# Designing an antibody Fv against an antibiotic biosynthesis monooxygenase

The starting design is an antibody Fv set against a patch of loops, helix and strand on an antibiotic biosynthesis monooxygenase from Acetobacteraceae. Every structure and verdict here comes from computation, and none from an experiment.

Target: MFTIVRKFRLTRGAAEEVARRVQEGFVPLLRELPGFRGYYLFDGGPDVLVSIRIFDTADEALASNETAANWIRDNILEFVKGMPEVMAGDVLVTASSLP

Starting design: VH: EVQLVQSGAEVKKPGASVKVSCKASGYKSTSTYVYWVRQAPGQGLEWIGEIYPGNGSTNFNEKFKSRATLTVDTSTSTAYLELSSLRSEDTAVYYCARGLYFAYWGQGTLVTVSS VL: DIQMTQSPSSLSASVGDRVTITCKASQNVRSALAWFQQKPGKAPKGLIRSASTLLSGVPSRFSGSGSGTDFTLTISSLQPEDFATYYCQQYYGDTITFGQGTKVEIK

Here is the predicted structure of the unmutated complex.
Amino acid sequence: MFTIVRKFRLTRGAAEEVARRVQEGFVPLLRELPGFRGYYLFDGGPDVLVSIRIFDTADEALASNETAANWIRDNILEFVKGMPEVMAGDVLVTASSLP
Amino acid sequence: EVQLVQSGAEVKKPGASVKVSCKASGYKSTSTYVYWVRQAPGQGLEWIGEIYPGNGSTNFNEKFKSRATLTVDTSTSTAYLELSSLRSEDTAVYYCARGLYFAYWGQGTLVTVSS
Amino acid sequence: DIQMTQSPSSLSASVGDRVTITCKASQNVRSALAWFQQKPGKAPKGLIRSASTLLSGVPSRFSGSGSGTDFTLTISSLQPEDFATYYCQQYYGDTITFGQGTKVEIK
Repeated sequence: MFTIVRKFRLTRGAAEEVARRVQEGFVPLLRELPGFRGYYLFDGGPDVLVSIRIFDTADEALASNETAANWIRDNILEFVKGMPEVMAGDVLVTASSLP
Repeated sequence: EVQLVQSGAEVKKPGASVKVSCKASGYKSTSTYVYWVRQAPGQGLEWIGEIYPGNGSTNFNEKFKSRATLTVDTSTSTAYLELSSLRSEDTAVYYCARGLYFAYWGQGTLVTVSS
Repeated sequence: DIQMTQSPSSLSASVGDRVTITCKASQNVRSALAWFQQKPGKAPKGLIRSASTLLSGVPSRFSGSGSGTDFTLTISSLQPEDFATYYCQQYYGDTITFGQGTKVEIK
């Protein structure tokens, strides 16, 4: 599995609205992508959101970057300040609790 | 339904402090600011500052920075504005607001400063 | 501090009139400009964000225009419920400032 993490700086007070748009518009697109396994968007502090995308393979994860870039440009660009900070890499350890 | 309910009117003497509360119901997000705005009688709106409930970070209008304290009790969904060293020109209705583009407002709290 | 100056301070108009209120910023605020309506004894209500984007539930007779330093709120056909005071607000950068207000009286 492969993970892409992005830290977004946002315009004043936009985190809640960005999260709502991601839930309603972006998550459905991600669910249709090959190898998609999971997505998290969490509060990184004032005007900061951090996204985590998880895919079966690095190629599938990296291919998702175009979908994300297009969606961001079309839906939330007005709220994003500058370039996001990016980390990506292989998942070395996996653990979860049962639902 | 989102509601912001503020504490009741206050009468203070010059030099005293006041603490205004703002309790949110139907709105539990810690990822949006609580804004504080005042309006002196017959005057316009003046932004005092804001607090981010998630970590307590604040931004202030420079005019108030030395006298205003903003806090949040997330367990009760209540924000507080404390303004110290009160003067007669601090007589105003004090509002809290929340949400993107100030979507939700409290009913206002009249603070009267007189000797 | 970015100062916001509204014109006029007050106006009287009839139902059906086109009303225009201007707001001038002392510095470039790009499009980080909002408009609010306040009725006597009530908290303000948002009308417009980002200079021209109408907020949900706001009647289409309200519109905003401008960028940089010069901004306009227009009411295309004034209604009895539009009797209120209107404020512009800049939210560019780390501060928020309001204009002094424009009182609209219906005659």

Binder residues are marked HC (heavy chain) or LC (light chain) and numbered sequentially along each; unmarked residues are the target's.

The target's Arg12 forms a salt bridge with HC Glu50 and hydrogen bonds with the LC CDR3 backbone. HC Tyr33 and HC Tyr52 cover the stretch from Asp43 to Asp47, HC Tyr27 holds Glu16, and HC Leu100 rests against Ala14, Glu17 and Phe79. LC Arg49 pairs with Glu78 but lies near the like-charged Arg21.

Each candidate is built from, and compared with, the best design so far, called the parent.

## Candidate 1

Q: What follows from HC Tyr27 to Ser, HC Tyr52 to Gln, HC Asn55 to Met and LC Ser50 to Tyr?

A: The candidate underperforms badly in silico, with no reliable binding pose. In the parent, HC Tyr27 hydrogen-bonds to Glu16, and HC Tyr52 to Asp43 and the Gly45 backbone. HC Asn55 touches Pro46, and LC Ser50 grazes Glu78. Losing both aromatic rings is a plausible cause, though no substitution is isolated.

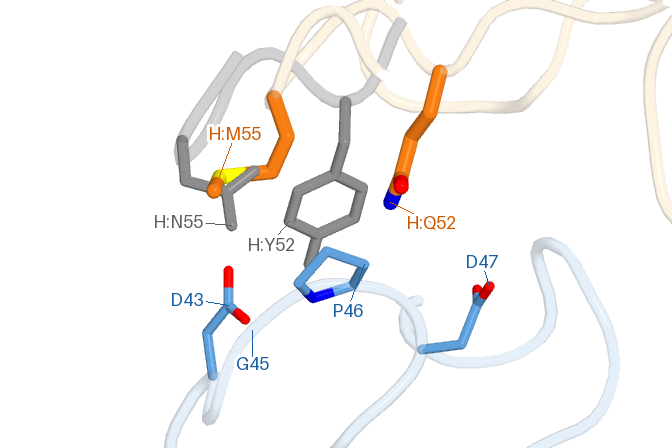
HC Tyr52 to Gln and HC Asn55 to Met near the target's Asp43, Gly45, Pro46 and Asp47, with old side chains gray, new ones orange and target residues blue. Each close-up shows one of several predicted models, with close polar atoms joined by dashes; a bond that most other predictions lack is treated as absent in the text.

## Candidate 2

Q: How do HC Ser29 to His and HC Tyr101 to Trp fare?

A: The pair is computed to be unfavorable, and its placement is uncertain. HC Ser29 in CDR1 only brushes Glu16, as HC Tyr101 in CDR3 does Glu78 and Phe79. Larger side chains may crowd these margins.

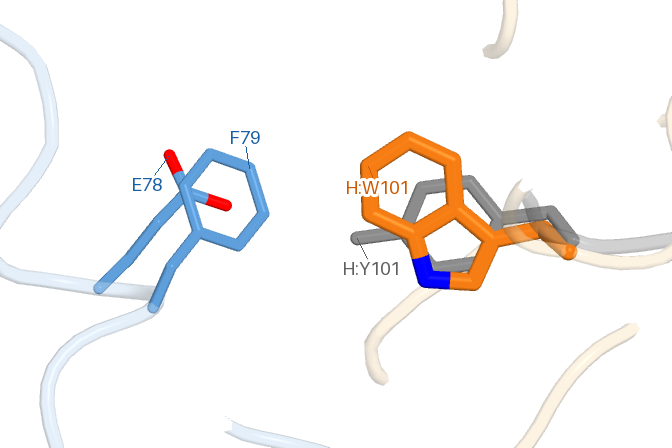
HC Tyr101 to Trp, with the target's Glu78 and Phe79.

## Candidate 3

Q: What do HC Tyr33 to Trp and LC Tyr92 to Glu do?

A: Together they outperform the parent in silico and are carried forward. HC Trp33 keeps the tyrosine's hydrogen bond to Asp47, but its packing shifts from Arg12 and Gly13 toward Pro46. HC Tyr35 now meets Arg12, while HC Asn55 loses its packing with Pro46. An indole suits this spot, offering a broad face and a hydrogen-bond donor. LC position 92 makes no stable contact before or after, yet may share the credit.

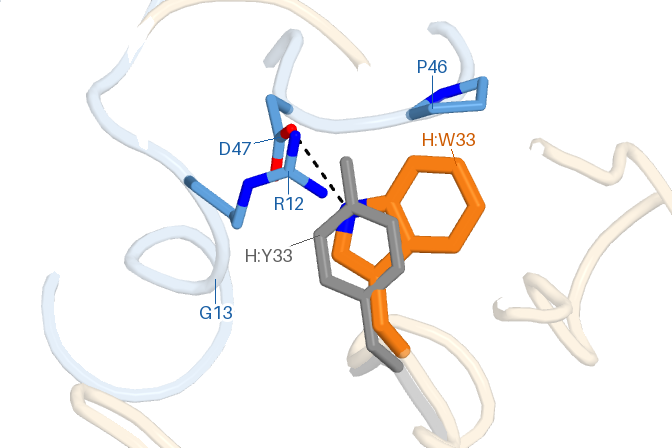
HC Tyr33 to Trp, with the target's Arg12, Gly13, Pro46 and Asp47.

## Candidate 4

Q: What happens with HC Tyr27 to Arg, HC Trp33 to Asn, HC Tyr35 to His and HC Tyr101 to Trp?

A: This set is computed to be strongly unfavorable and yields no dependable pose. It replaces the rings lying against Glu16, Pro46 and Asp47, Arg12, and Phe79, respectively. Arginine could in principle pair with Glu16, but the combined disruption to packing probably dominates.

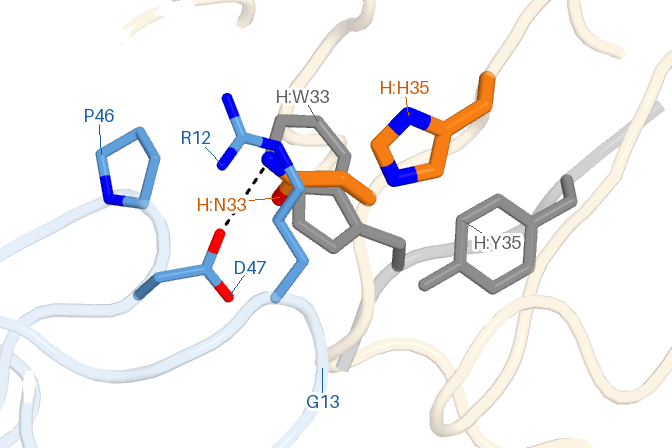
HC Trp33 to Asn and HC Tyr35 to His, with the target's Arg12, Gly13, Pro46 and Asp47.

## Candidate 5

Q: How does the design respond to HC Tyr52 to Asn and LC Arg49 to Asn?

A: It underperforms by a wide margin in silico, and no convincing pose emerges. Asparagine is probably too short to span Asp43, Gly45 and Pro46 as HC Tyr52 does. At LC framework position 49, it also lacks the charge for the Glu78 salt bridge. Either loss could matter.

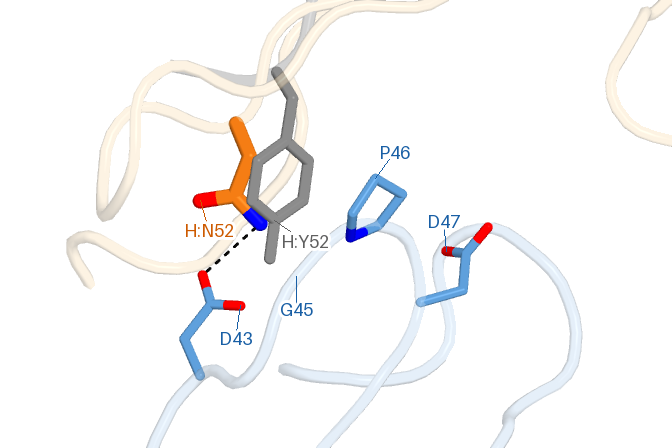
HC Tyr52 to Asn, with the target's Asp43, Gly45, Pro46 and Asp47.

## Candidate 6

Q: What comes of HC Ser31 to Ile and HC Gly54 to Ser?

A: The combination is computed to be favorable and becomes the parent. HC Ile31 trades the serine's hydrogen bond to Asp43 for packing against Ala15, Glu16 and Asp43. HC Ser54 hydrogen-bonds to Asp43, where glycine had no lasting contact, while HC Tyr52 lets go of that residue. The pair seems to add nonpolar contact while leaving the carboxylate a partner.

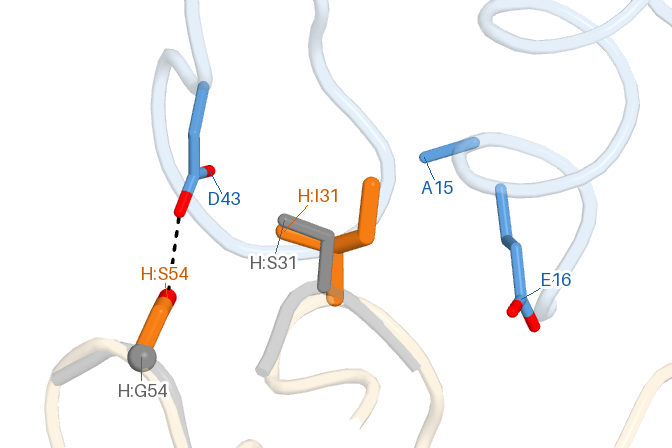
HC Ser31 to Ile and HC Gly54 to Ser, with the target's Ala15, Glu16 and Asp43.

## Candidate 7

Q: What is the effect of HC Trp33 to Ser alone?

A: In silico, it underperforms. Serine retains neither the packing with Pro46 and Asp47 nor the Asp47 hydrogen bond, and HC Thr32 slips off Glu16. HC Tyr52 regains Asp43 and bonds to the Gly45 backbone, apparently without compensating. This single substitution argues for a large ring at HC position 33.

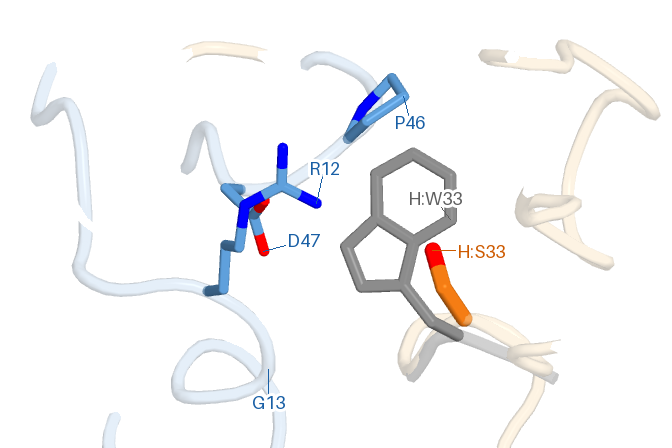
HC Trp33 to Ser, with the target's Arg12, Gly13, Pro46 and Asp47.

## Candidate 8

Q: And HC Tyr101 to Gly alone?

A: It outperforms the parent in silico and is kept. The tyrosine only skims Phe79, and glycine makes no persistent contact. Elsewhere, HC Glu50 adds packing against Arg12 and HC Tyr52 recovers Asp43, although LC Arg49 loses its salt bridge to Glu78. Removing bulk may let the Fv settle better, consistent with the setbacks of both candidates carrying tryptophan here.

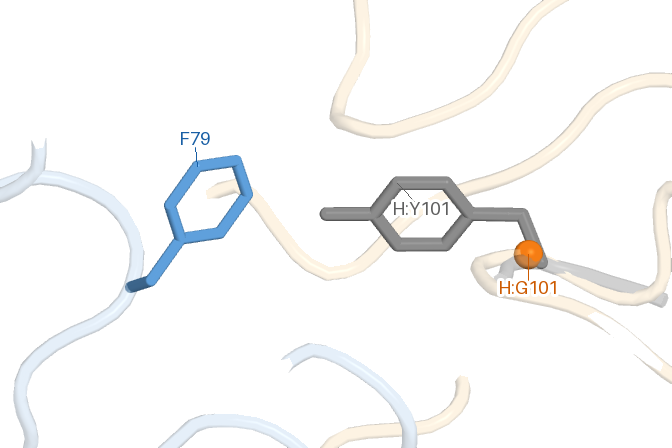
HC Tyr101 to Gly, with the target's Phe79.

## Candidate 9

Q: Where do HC Tyr52 to Asn and HC Leu100 to Asp lead?

A: The result is computed to be highly unfavorable, with the pose unresolved. HC Leu100 sits against Gly13, Ala14 and Phe79, a nonpolar patch where burying a charge should be costly. The ring of HC Tyr52 also disappears from Asp43, Gly45 and Pro46, so the blame cannot be divided.

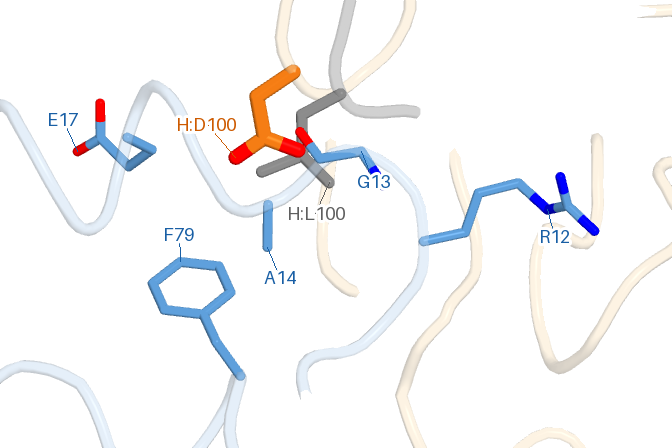
HC Leu100 to Asp, with the target's Arg12, Gly13, Ala14, Glu17 and Phe79.

## Candidate 10

Q: What about HC Ile31 to Met, HC Tyr52 to Leu, HC Ser57 to Asp and LC Tyr91 to Trp?

A: The candidate greatly underperforms in silico and cannot be placed with confidence. Leucine cannot reproduce HC Tyr52's hydrogen bonds to Asp43 and Gly45, and HC Asp57 adds charge near Pro46. The other substitutions may disturb HC Ile31's fit against Ala15, Glu16 and Asp43, and LC Tyr91's against Thr11 and Arg12.

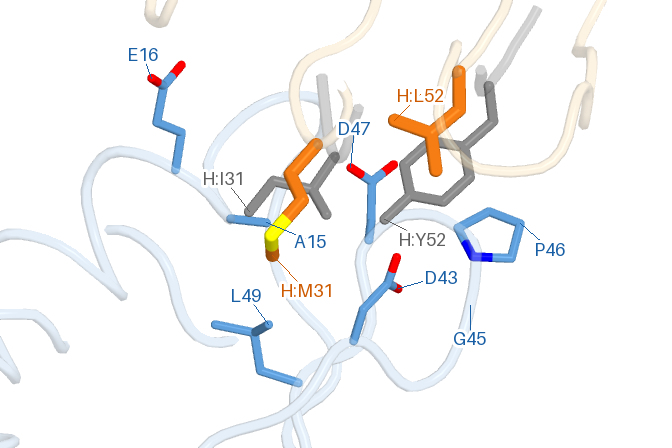
HC Tyr52 to Leu and HC Ile31 to Met, with the target's Ala15, Glu16, Asp43, Gly45, Pro46, Asp47 and Leu49.

## Candidate 11

Q: How do HC Tyr35 to Thr and HC Tyr52 to Ser compare with the parent?

A: They are computed to be very unfavorable. HC Thr35 falls short of Arg12, and HC Ser52 keeps Pro46 but loses Asp43 and Gly45. HC Thr32 leaves Glu16, and LC Arg30 leaves Lys81. New contacts form (HC Asn55 with Pro46, LC Ser50 with Glu78, the LC Glu92 backbone with Lys81), but they seem a poor exchange for the rings.

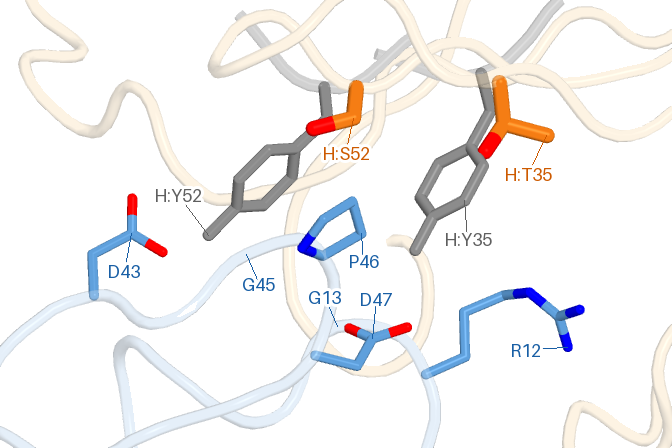
HC Tyr52 to Ser and HC Tyr35 to Thr, with the target's Arg12, Gly13, Asp43, Gly45, Pro46 and Asp47.

## Candidate 12

Q: What does LC Asp94 to Glu do?

A: It is computed to be about neutral, so the parent stays. This CDR3 position hydrogen-bonds to Arg12 through the backbone in both versions, which may explain why side-chain length matters little. LC Arg30 loses contact with Lys81 at no evident cost.

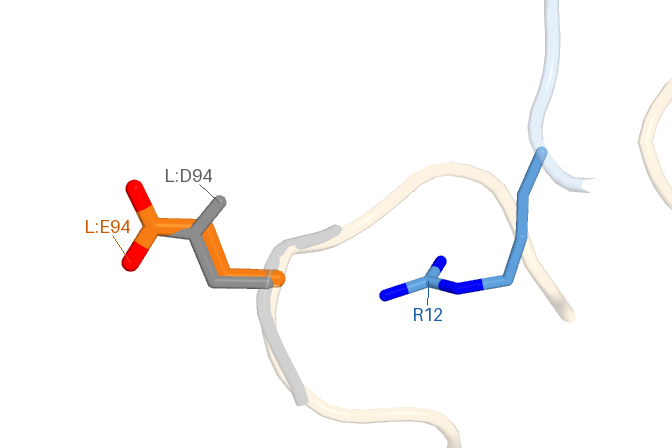
LC Asp94 to Glu, with the target's Arg12.

## Candidate 13

Q: How does HC Ser57 to Thr fare?

A: It roughly matches the parent in silico and is not retained. Threonine, with its extra methyl group, packs against Pro46, which serine hardly reaches, while LC Arg30 again leaves Lys81. An added contact need not improve a design.

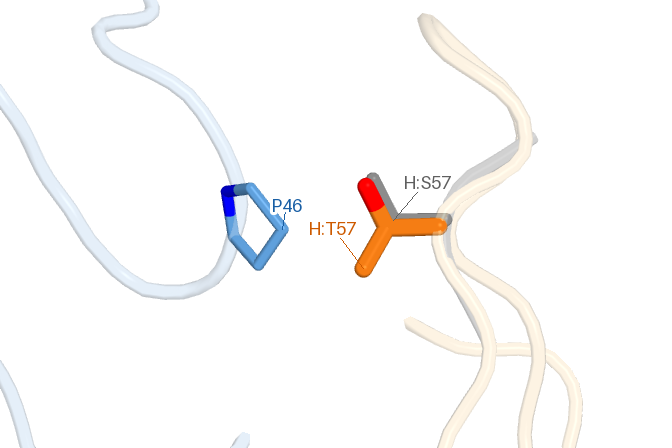
HC Ser57 to Thr, with the target's Pro46.

## Candidate 14

Q: What follows from HC Pro53 to Ile, HC Asn55 to Ser, HC Ser57 to Thr and HC Ala103 to Lys?

A: This set outperforms the parent in silico and replaces it. HC Thr57 packs against Pro46, though that substitution alone was neutral. HC position 55 stays marginal, and HC positions 53 and 103 make no stable target contact. HC Ser29 takes over from HC Thr32 at Glu16, and HC Tyr52 releases Asp43. These contacts do not explain the gain; a change in CDR2 shape is one possibility.

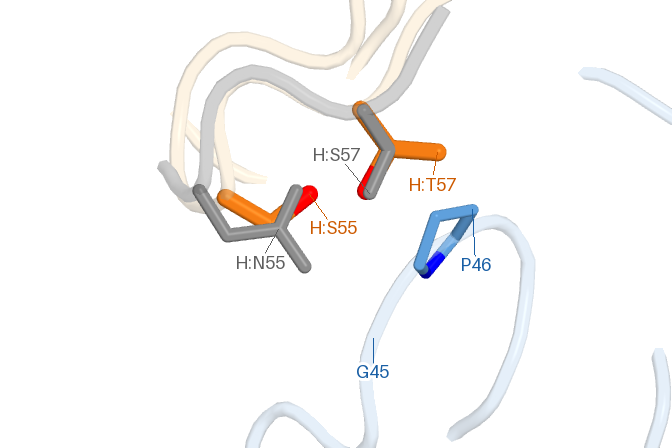
HC Asn55 to Ser and HC Ser57 to Thr, with the target's Gly45 and Pro46.

## Candidate 15

Q: What results from HC Tyr27 to Thr and HC Glu50 to Arg?

A: The pair is computed to be sharply unfavorable. HC Arg50 loses the salt bridge and scarcely meets Arg12, as expected of like charges. HC Thr27 gives up the tyrosine's hold on Glu16, though HC Ser29 gains a hydrogen bond there. LC Arg30 and LC Glu92 both lose Lys81, and LC Arg49 moves clear of Arg21. Charge reversal is a likely contributor, but is not isolated.

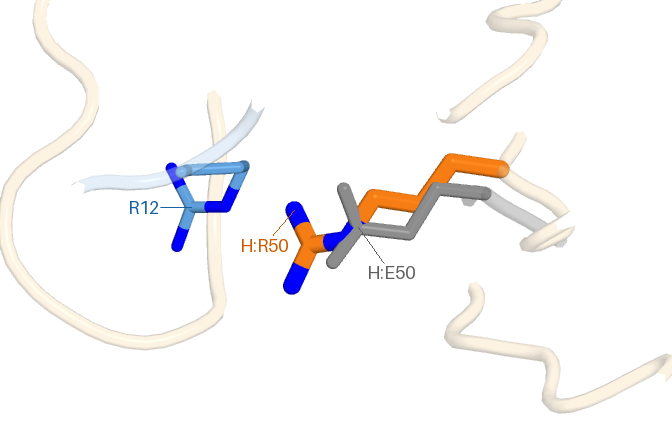
HC Glu50 to Arg, with the target's Arg12.

## The resulting design

Candidate 14 is the best overall, combining its substitutions with those of candidates 3, 6 and 8. It far outperforms the starting design in silico, and its interface is predicted with confidence.

Final design: VH: EVQLVQSGAEVKKPGASVKVSCKASGYKSTITWVYWVRQAPGQGLEWIGEIYISSGTTNFNEKFKSRATLTVDTSTSTAYLELSSLRSEDTAVYYCARGLGFKYWGQGTLVTVSS VL: DIQMTQSPSSLSASVGDRVTITCKASQNVRSALAWFQQKPGKAPKGLIRSASTLLSGVPSRFSGSGSGTDFTLTISSLQPEDFATYYCQQYEGDTITFGQGTKVEIK

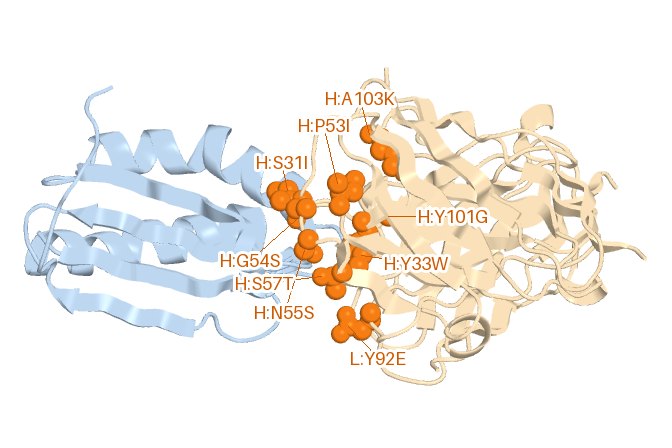
The whole final complex, with the target pale blue, the binder pale orange and side chains that differ from the start as orange spheres.

## What this target wants from a binder

The predictions favor enclosing Arg12 with an acid at HC position 50, packing from HC Tyr35, LC Tyr91 and LC Ile96, and backbone hydrogen bonds from LC CDR3.

Along the loop from Gly45 to Asp47, they favor large aromatics that can donate hydrogen bonds: HC Trp33 and HC Tyr52. Every candidate replacing HC Tyr52 fares much worse, though each carries other substitutions too.

Around Ala15, Glu16 and Asp43, the preferred arrangement is HC Tyr27, a nonpolar HC Ile31 and a small donor at HC Ser54. Near Phe79, it is a nonpolar HC Leu100 beside a minimal HC Gly101. At the rim, LC Glu92 pairs with Lys81, while the conservative swaps at HC position 57 and LC position 94 make little difference alone.

The predictions discourage shrinking the interface aromatics at HC positions 27, 33, 35 and 52, facing Arg12 with a positive charge, charging HC position 100 or adding bulk at HC position 101. Only the lessons at HC positions 33 and 101 have support from single substitutions; the rest are inferred from combinations.